Tuning a minibinder against TrbC

The target is the type-F conjugative transfer system pilin assembly protein TrbC from Herbaspirillum, or one domain of it: MKKILSLISLTLATHIAPNAEAQTSLYEGFRDPNANTVRAFIFVSTKLPDATLIALARDSRRAGVGLVLNGYVNNGPRGLEDTKSRVADINRACCGEGVANWQINPLLFQRYKINAVPAFVIAKGSGDKPNDYSKISGEMSLGNALKFFAQESAIPEIKKKSAEVYYRTFSDPR

The starting binder has 76 residues: DYTNMNMMRPPDGDEIELELDYEDDDGDIKTVTATFDKKTGKFTLSGSDEVSIAKASVESDDNVLFFVIELKKNDD

The two are predicted to dock like this:
């Protein structure tokens, strides 16, 4: 089976105008191509309260961190479309003209042994060994999670990057 | 097969890199990079000879991209 962009996707692709300069993404915060290979994730469920998801989505966009879901919002035939709609509603509420980045990735839940949400993971390199990532779970802001990692992570690259992003993004007096 | 989904605004530049995950035969979770070329609409996969893209699509709605990418294991 080959790449398929001929479906409805081709029609939507022409909607992406040559205004390629219109958007920055999560790739700038924790994915600075000139600085490091540290990845950051916020694990969530669409069953969390809307206010919680909106706050996390807003903070995630500011810090360049992606949100991760374990699966579709339901197992029915509309699971994909209902998930797109749910995420779009949250993005509209959190971000105005901006958009938080979302993914559905149950393998990341499995890799980092996520059994409670929200959870926050920062990983270096492949991130698949205990010495390659830091994790905290619980209802807290991204700013507080980053502060925790900056203070308590045993991994120097994660401490440094967490402190840098926290200071730049969340400690601003105004 | 391993389905990865991502939703984002298009980042700056001509290409979008997506980090995709799959489970190998030992049960270990591995990460590969897919590159989507905004100009051609084509996906390429790099960093592994264990998997290839079985199916990939992108939808655009209000300048937001929604990717669905399925990986399959190679016979090699």
């Amino acid at each position: 089976m080959k790449k398929i962009l001929s479906l409805i996707s081709l029609t939507l692709a022409t909607h992406i105008a040559p205004n390629a300069e219109a958007q920055t993404s999560l790739y700038e915060g924790f994915r600075d191509p000139n600085a490091n290979t540290v990845r950051a994730f916020i694990f969530v469920s669409t069953k969390l309260p809307d206010a919680t998801l909106i706050a996390l989505a807003r903070d995630s966009r500011r810090a360049g961190v992606g949100l991760v879901l374990n699966g579709y919002v339901n197992n029915g035939p509309r699971g994909l479309e209902d998930t797109k709609s749910r995420v779009a509603d949250i993005n509209r509420a959190c971000c105005g003209e901006g958009v938080a980045n979302w993914q559905i990735n149950p393998l990341l839940f499995q890799r980092y042994k996520i059994n409670a949400v929200p959870a926050f993971v920062i990983a270096k390199g492949s991130g698949d060994k205990p010495n390659d990532y830091s994790k905290i779970s619980g209802e807290m802001s991204l700013g507080n999670a980053l502060k925790f990692f900056a203070q308590e992570s045993a991994i120097p690259e994660i401490k440094k990057k967490s402190a840098e992003v926290y200071y730049r993004t969340f400690s601003d007096p105004r | 097969d391993y389905t990865n989904m991502n939703m984002m605004r298009p980042p700056d530049g001509d290409e979008i890199e997506l980090e995709l995950d799959y489970e190998d035969d030992d049960g270990d979770i591995k990460t590969v990079t897919a590159t989507f070329d905004k100009k051609t609409g084509k996906f390429t996969l790099s960093g592994s000879d264990e998997v290839s893209i079985a199916k990939a699509s992108v939808e655009s709605d209000d300048n937001v991209l929604f990717f669905v990418i399925e990986l399959k294991k190679n016979d090699d």

The site centres on a target strand, whose W102 and I104 make backbone hydrogen bonds with the binder's first strand. Target helices add L80, K84 and V87 in one patch and L107, Q110 and R111 in another. All structures and binding outcomes here come from computation, not experiment. Each mutant carries substitutions in the working design, the best binder so far.

Problem: Binder N4 grazes target I104 and N105, while binder V58 and S60 make no steady contact. Does N4->K with V58->Q and S60->W help or hurt predicted binding?

Solution: It hurts. K4 rests against target I104 and P106, and the other two still lack steady contacts, but the binder sits differently. No single substitution can be blamed.

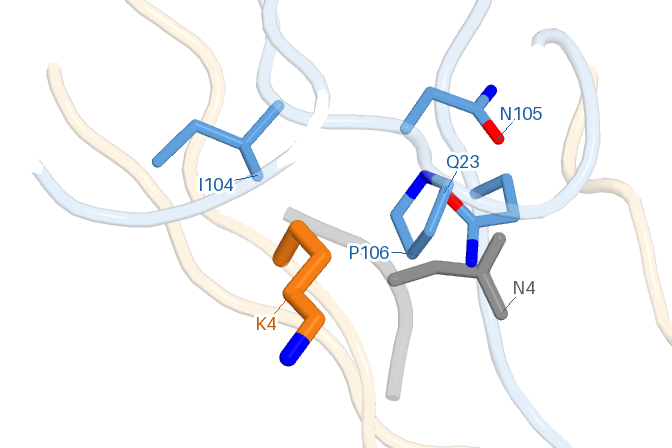
N4->K (old side chain gray, new orange) with target Q23, I104, N105 and P106 (blue). Each close-up shows one of several predicted models, with close polar atoms joined by dashes; the discussion ignores those that don't recur across predictions.

Problem: Neither binder N63 nor K72 steadily touches the target. Is N63->Q with K72->M expected to increase affinity?

Solution: No; a decrease is expected. The mutant cannot be placed reliably on the target, and the old contacts do not explain why.

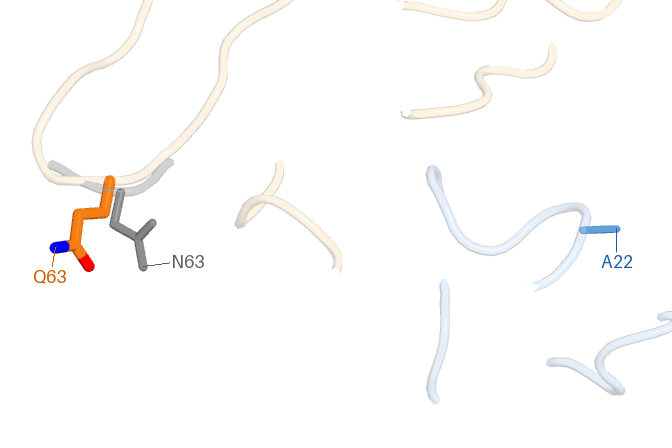
N63->Q with target A22.

Problem: Binder E23 hydrogen-bonds to target Q110, and binder G41 has no steady partner. Is E23->R with G41->A a predicted improvement or a regression?

Solution: Neither; it performs on par and is not kept. R23 also bonds to target Q110, whose neutral amide probably accommodates either charge.

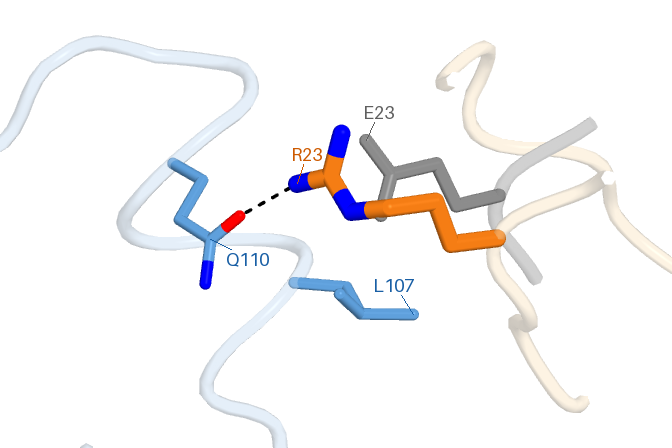
E23->R with target L107 and Q110.

Problem: Binder M5, in the first strand, lies against target L80 and I104. Binder D21, in the second, hydrogen-bonds to target N105 and touches L107. Would dropping M5->I with D21->S mean missing a better binder?

Solution: Yes; it is predicted to bind far better and becomes the working design. Both positions keep their contacts, I5 adds target Y72, and binder K30 gains a salt bridge to target D128. Isoleucine, branched at its beta carbon, may steady the strand, while serine may avoid burying a charge. Their contributions cannot be separated.

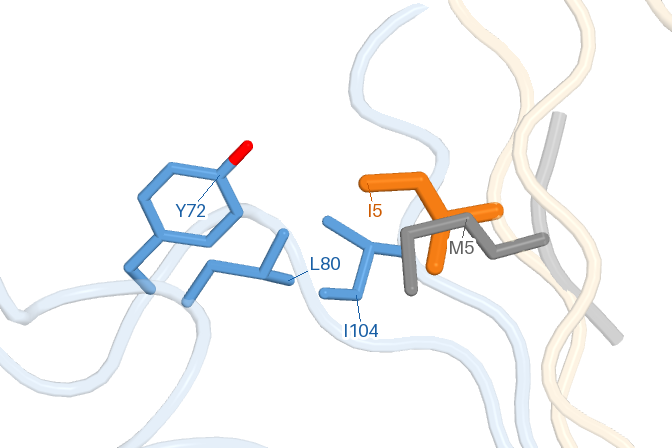
M5->I with target Y72, L80 and I104.

Problem: Binder I5 nestles among target Y72, L80 and I104, while binder V58 and S60 lack steady partners. Does I5->S with V58->E and S60->H strengthen, weaken or preserve binding?

Solution: It weakens it greatly, by this prediction, and no reliable placement emerges. Small, polar serine probably suits that hydrophobic patch poorly, though the other substitutions may contribute.

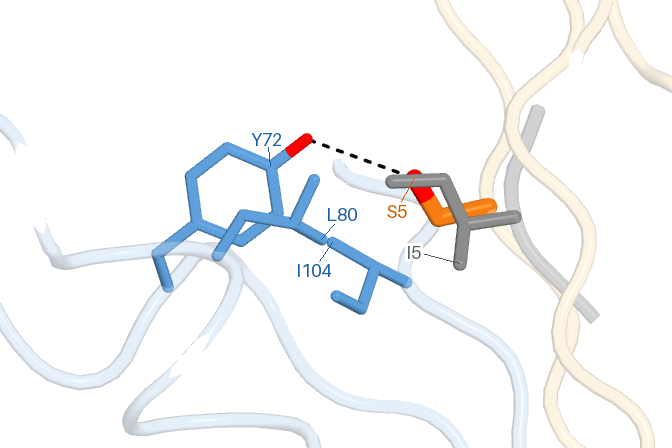
I5->S with target Y72, L80 and I104.

Problem: Binder E17 and S60 have no consistent target contact. If E17->M and S60->F were the only differences from the working design, would modelled binding remain the same?

Solution: No, it would fall sharply. M17 finds no partner and F60 only brushes target T11, so contacts explain little. Every bulky ring tried at binder position 60 accompanies a loss, though never as the sole substitution.

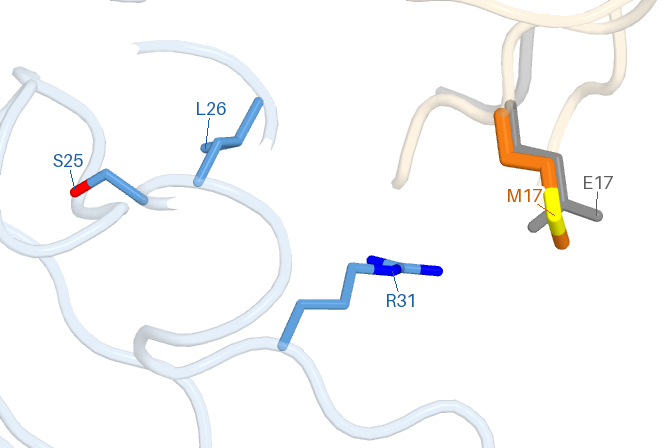
E17->M with target S25, L26 and R31.

Problem: Binder N6 skims target W102 and Q103. Binder I29, in the third strand, sits against target L107, Q110 and R111. Say whether N6->F with I29->V hurts or helps predicted binding.

Solution: It helps, and both substitutions are carried forward. F6 lies against target L26 and Q103, while V29 keeps the old contacts, including a backbone hydrogen bond to target R111. Binder M8 and R9 also engage target N101. Fuller packing along the first strand is a plausible reason, but neither substitution is tested alone.

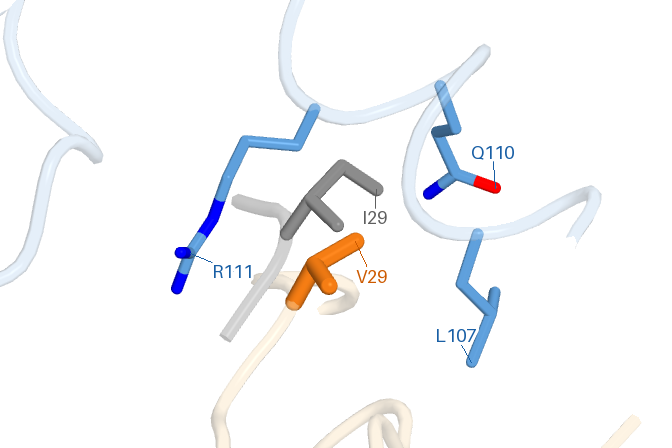
I29->V with target L107, Q110 and R111.

Problem: Binder loop residue D12 touches target A20 and E21, sharing a backbone hydrogen bond with the latter. Binder E17 has no steady partner. Is D12->N with E17->M expected to raise affinity?

Solution: No; no change is expected, and the working design stands. N12 and M17 only graze target T24 and L26, respectively. The old loop contacts seem dispensable, and tolerance of E17->M here points toward S60->F as the earlier liability.

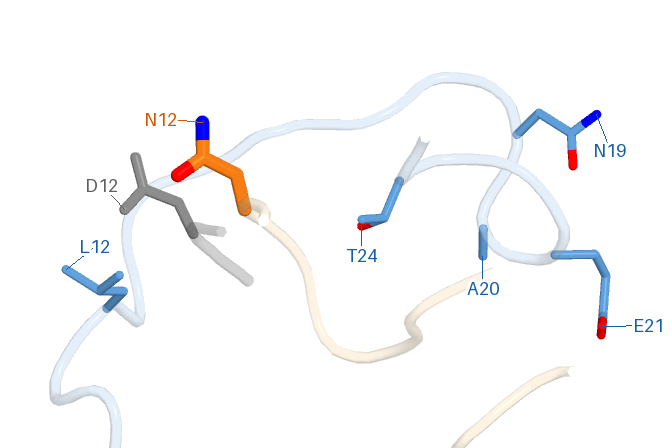
D12->N with target L12, N19, A20, E21 and T24.

Problem: Binder F6 contacts target L26 and Q103, and binder F36 contacts target L10 and I16. In modelled binding, is F6->Y with F36->L a step forward or back?

Solution: Neither, so it is not adopted. Y6 both touches and hydrogen-bonds to target Q103, suggesting that either aromatic ring serves. L36 hardly reaches target I8, so the old packing at binder position 36 appears unimportant.

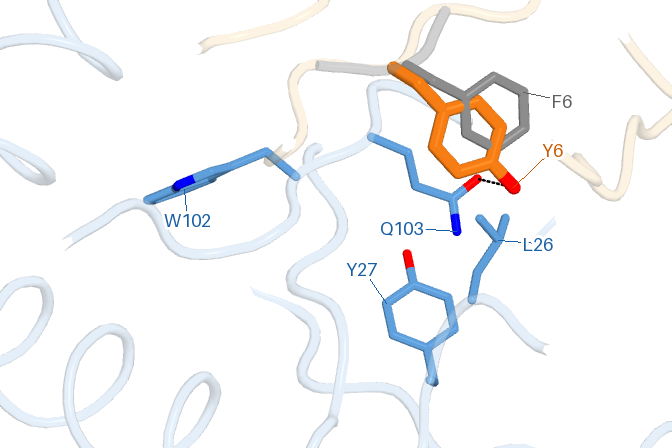
F6->Y with target L26, Y27, W102 and Q103.

Problem: Binder I5 meets target Y72, L80 and I104, and its neighbour F6 meets target L26 and Q103. Would discarding I5->M with F6->K mean losing a better binder?

Solution: No, drop it; predicted binding declines steeply. M5 keeps the same partners, but K6 offers only a hydrogen bond to target Q103, and binder M8 leaves target N101. Lost ring packing and a more flexible side chain at position 5 may both matter.

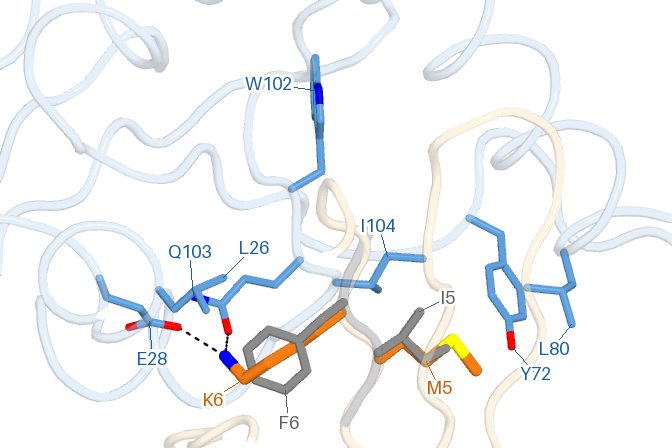
I5->M and F6->K with target L26, E28, Y72, L80, W102, Q103 and I104.

Problem: In the working design, binder Y2, V32 and D76 have no steady target contact. What is the best estimate for Y2->W with V32->A and D76->N?

Solution: Binding strengthens, by this computed estimate, and the mutant becomes the working design. W2 leans on target L107, while A32 and N76 remain without partners. The larger ring may cover that leucine better, although its effect is not isolated.

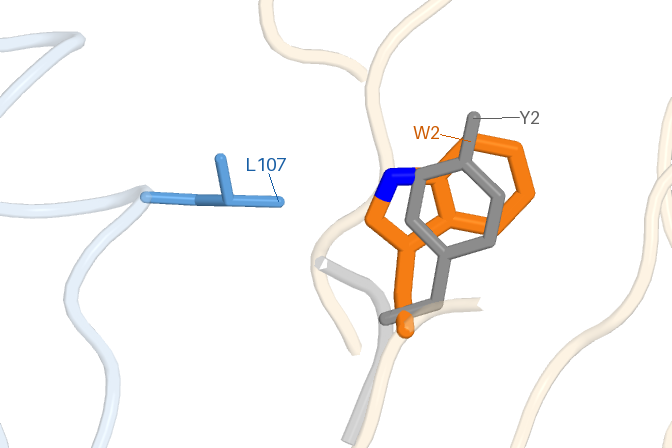
Y2->W with target L107.

Problem: Binder E23 hydrogen-bonds to target Q110, and binder V64 rests on target V99. With only E23->L and V64->T, would predicted binding stay the same?

Solution: Yes, roughly, and the working design is unchanged. L23 trades the hydrogen bond for contact with target L107, and T64 scarcely reaches target V99. New contacts elsewhere, including a hydrogen bond from binder E19 to target Y27, may offset the losses.

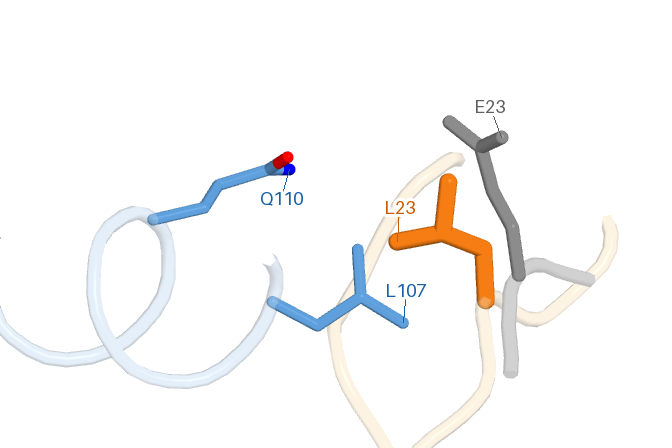
E23->L with target L107 and Q110.

Problem: Binder D12 now touches target Q23, and binder V29 lies against target L107, Q110 and R111. Does D12->K with V29->E help or hurt modelled binding?

Solution: It hurts badly. E29 forms a salt bridge with target R111 but loses the backbone bond to it and the contact with target Q110. K12 only skims target Q23, and binder W2 and E23 lose their partners. A charge at position 29 may unsettle this patch, though D12->K could share the blame.

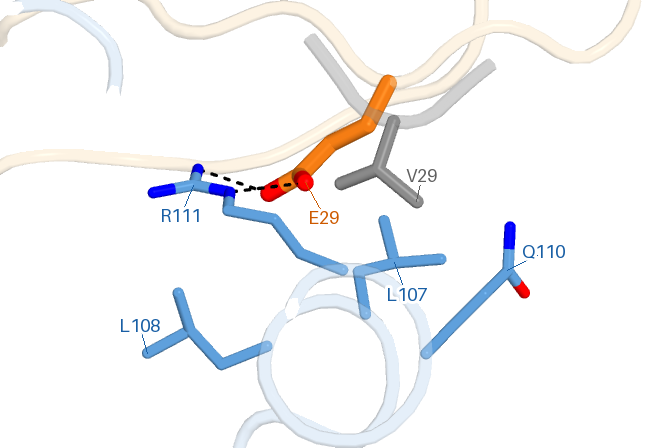
V29->E with target L107, L108, Q110 and R111.

Problem: Binder I5 contacts target Y72, L80 and I104, while binder S21 bonds to target N105 and touches L107. Is I5->V with S21->N expected to increase affinity?

Solution: No; about the same affinity is expected, and neither is kept. V5 retains only target I104, backbone bond included. N21 keeps serine's contacts and adds target L108, and binder T31 bonds to target R111. These gains may compensate for valine's shorter reach.

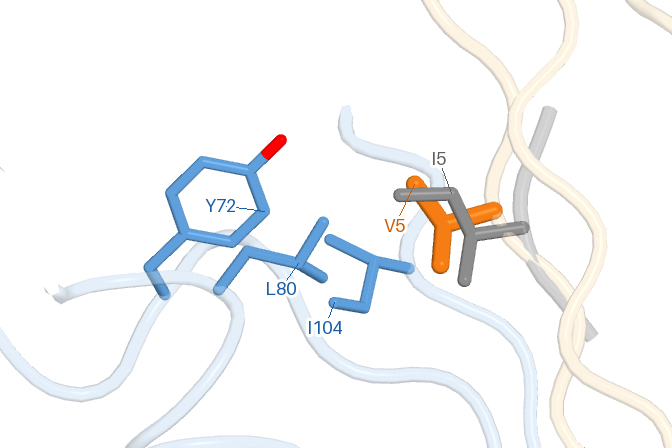
I5->V with target Y72, L80 and I104.

Problem: Binder I5 sits among target Y72, L80 and I104, and binder loop residue P10 has no steady partner. Is I5->M with P10->I a predicted improvement or a regression?

Solution: A regression. M5 keeps the same partners and I10 finds none, but binder M7 loses its packing against target W102 and I104. Removing beta branching, proline's rigidity or both may loosen the first strand.

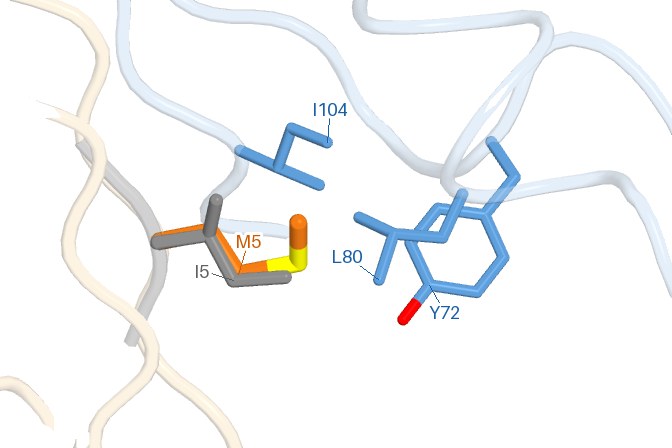
I5->M with target Y72, L80 and I104.

The best design overall, with a confidently modelled interface and far better predicted binding than the start, carries Y2->W, M5->I, N6->F, D21->S, I29->V, V32->A and D76->N: DWTNIFMMRPPDGDEIELELSYEDDDGDVKTATATFDKKTGKFTLSGSDEVSIAKASVESDDNVLFFVIELKKNDN

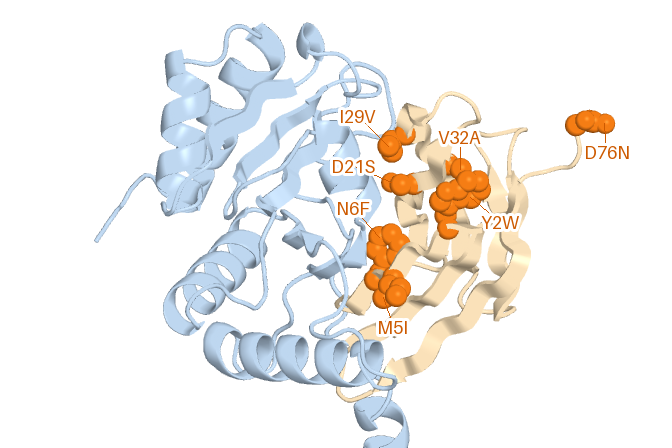
The final complex, with the target pale blue, the binder pale orange and side chains that differ from the start as orange spheres.

The predictions favor a binder strand paired with the backbone of target W102 and I104 and lined with hydrophobic side chains. Since substitutions come in groups, each preference is an inference. Binder position 5 favors a beta-branched side chain, with isoleucine reaching target Y72, L80 and I104. Position 6 favors an aromatic ring against target Q103, and the unvaried M7 adds packing against target K84, V87, W102 and I104.

Around target L107, the predictions favor tryptophan at binder position 2, a neutral hydrogen-bonding residue at 21 for target N105, and a compact hydrophobic residue at 29. Binder position 23 is permissive. They disfavor serine or methionine at binder position 5, lysine at 6, glutamate at 29 despite its salt bridge, and bulky rings at 60.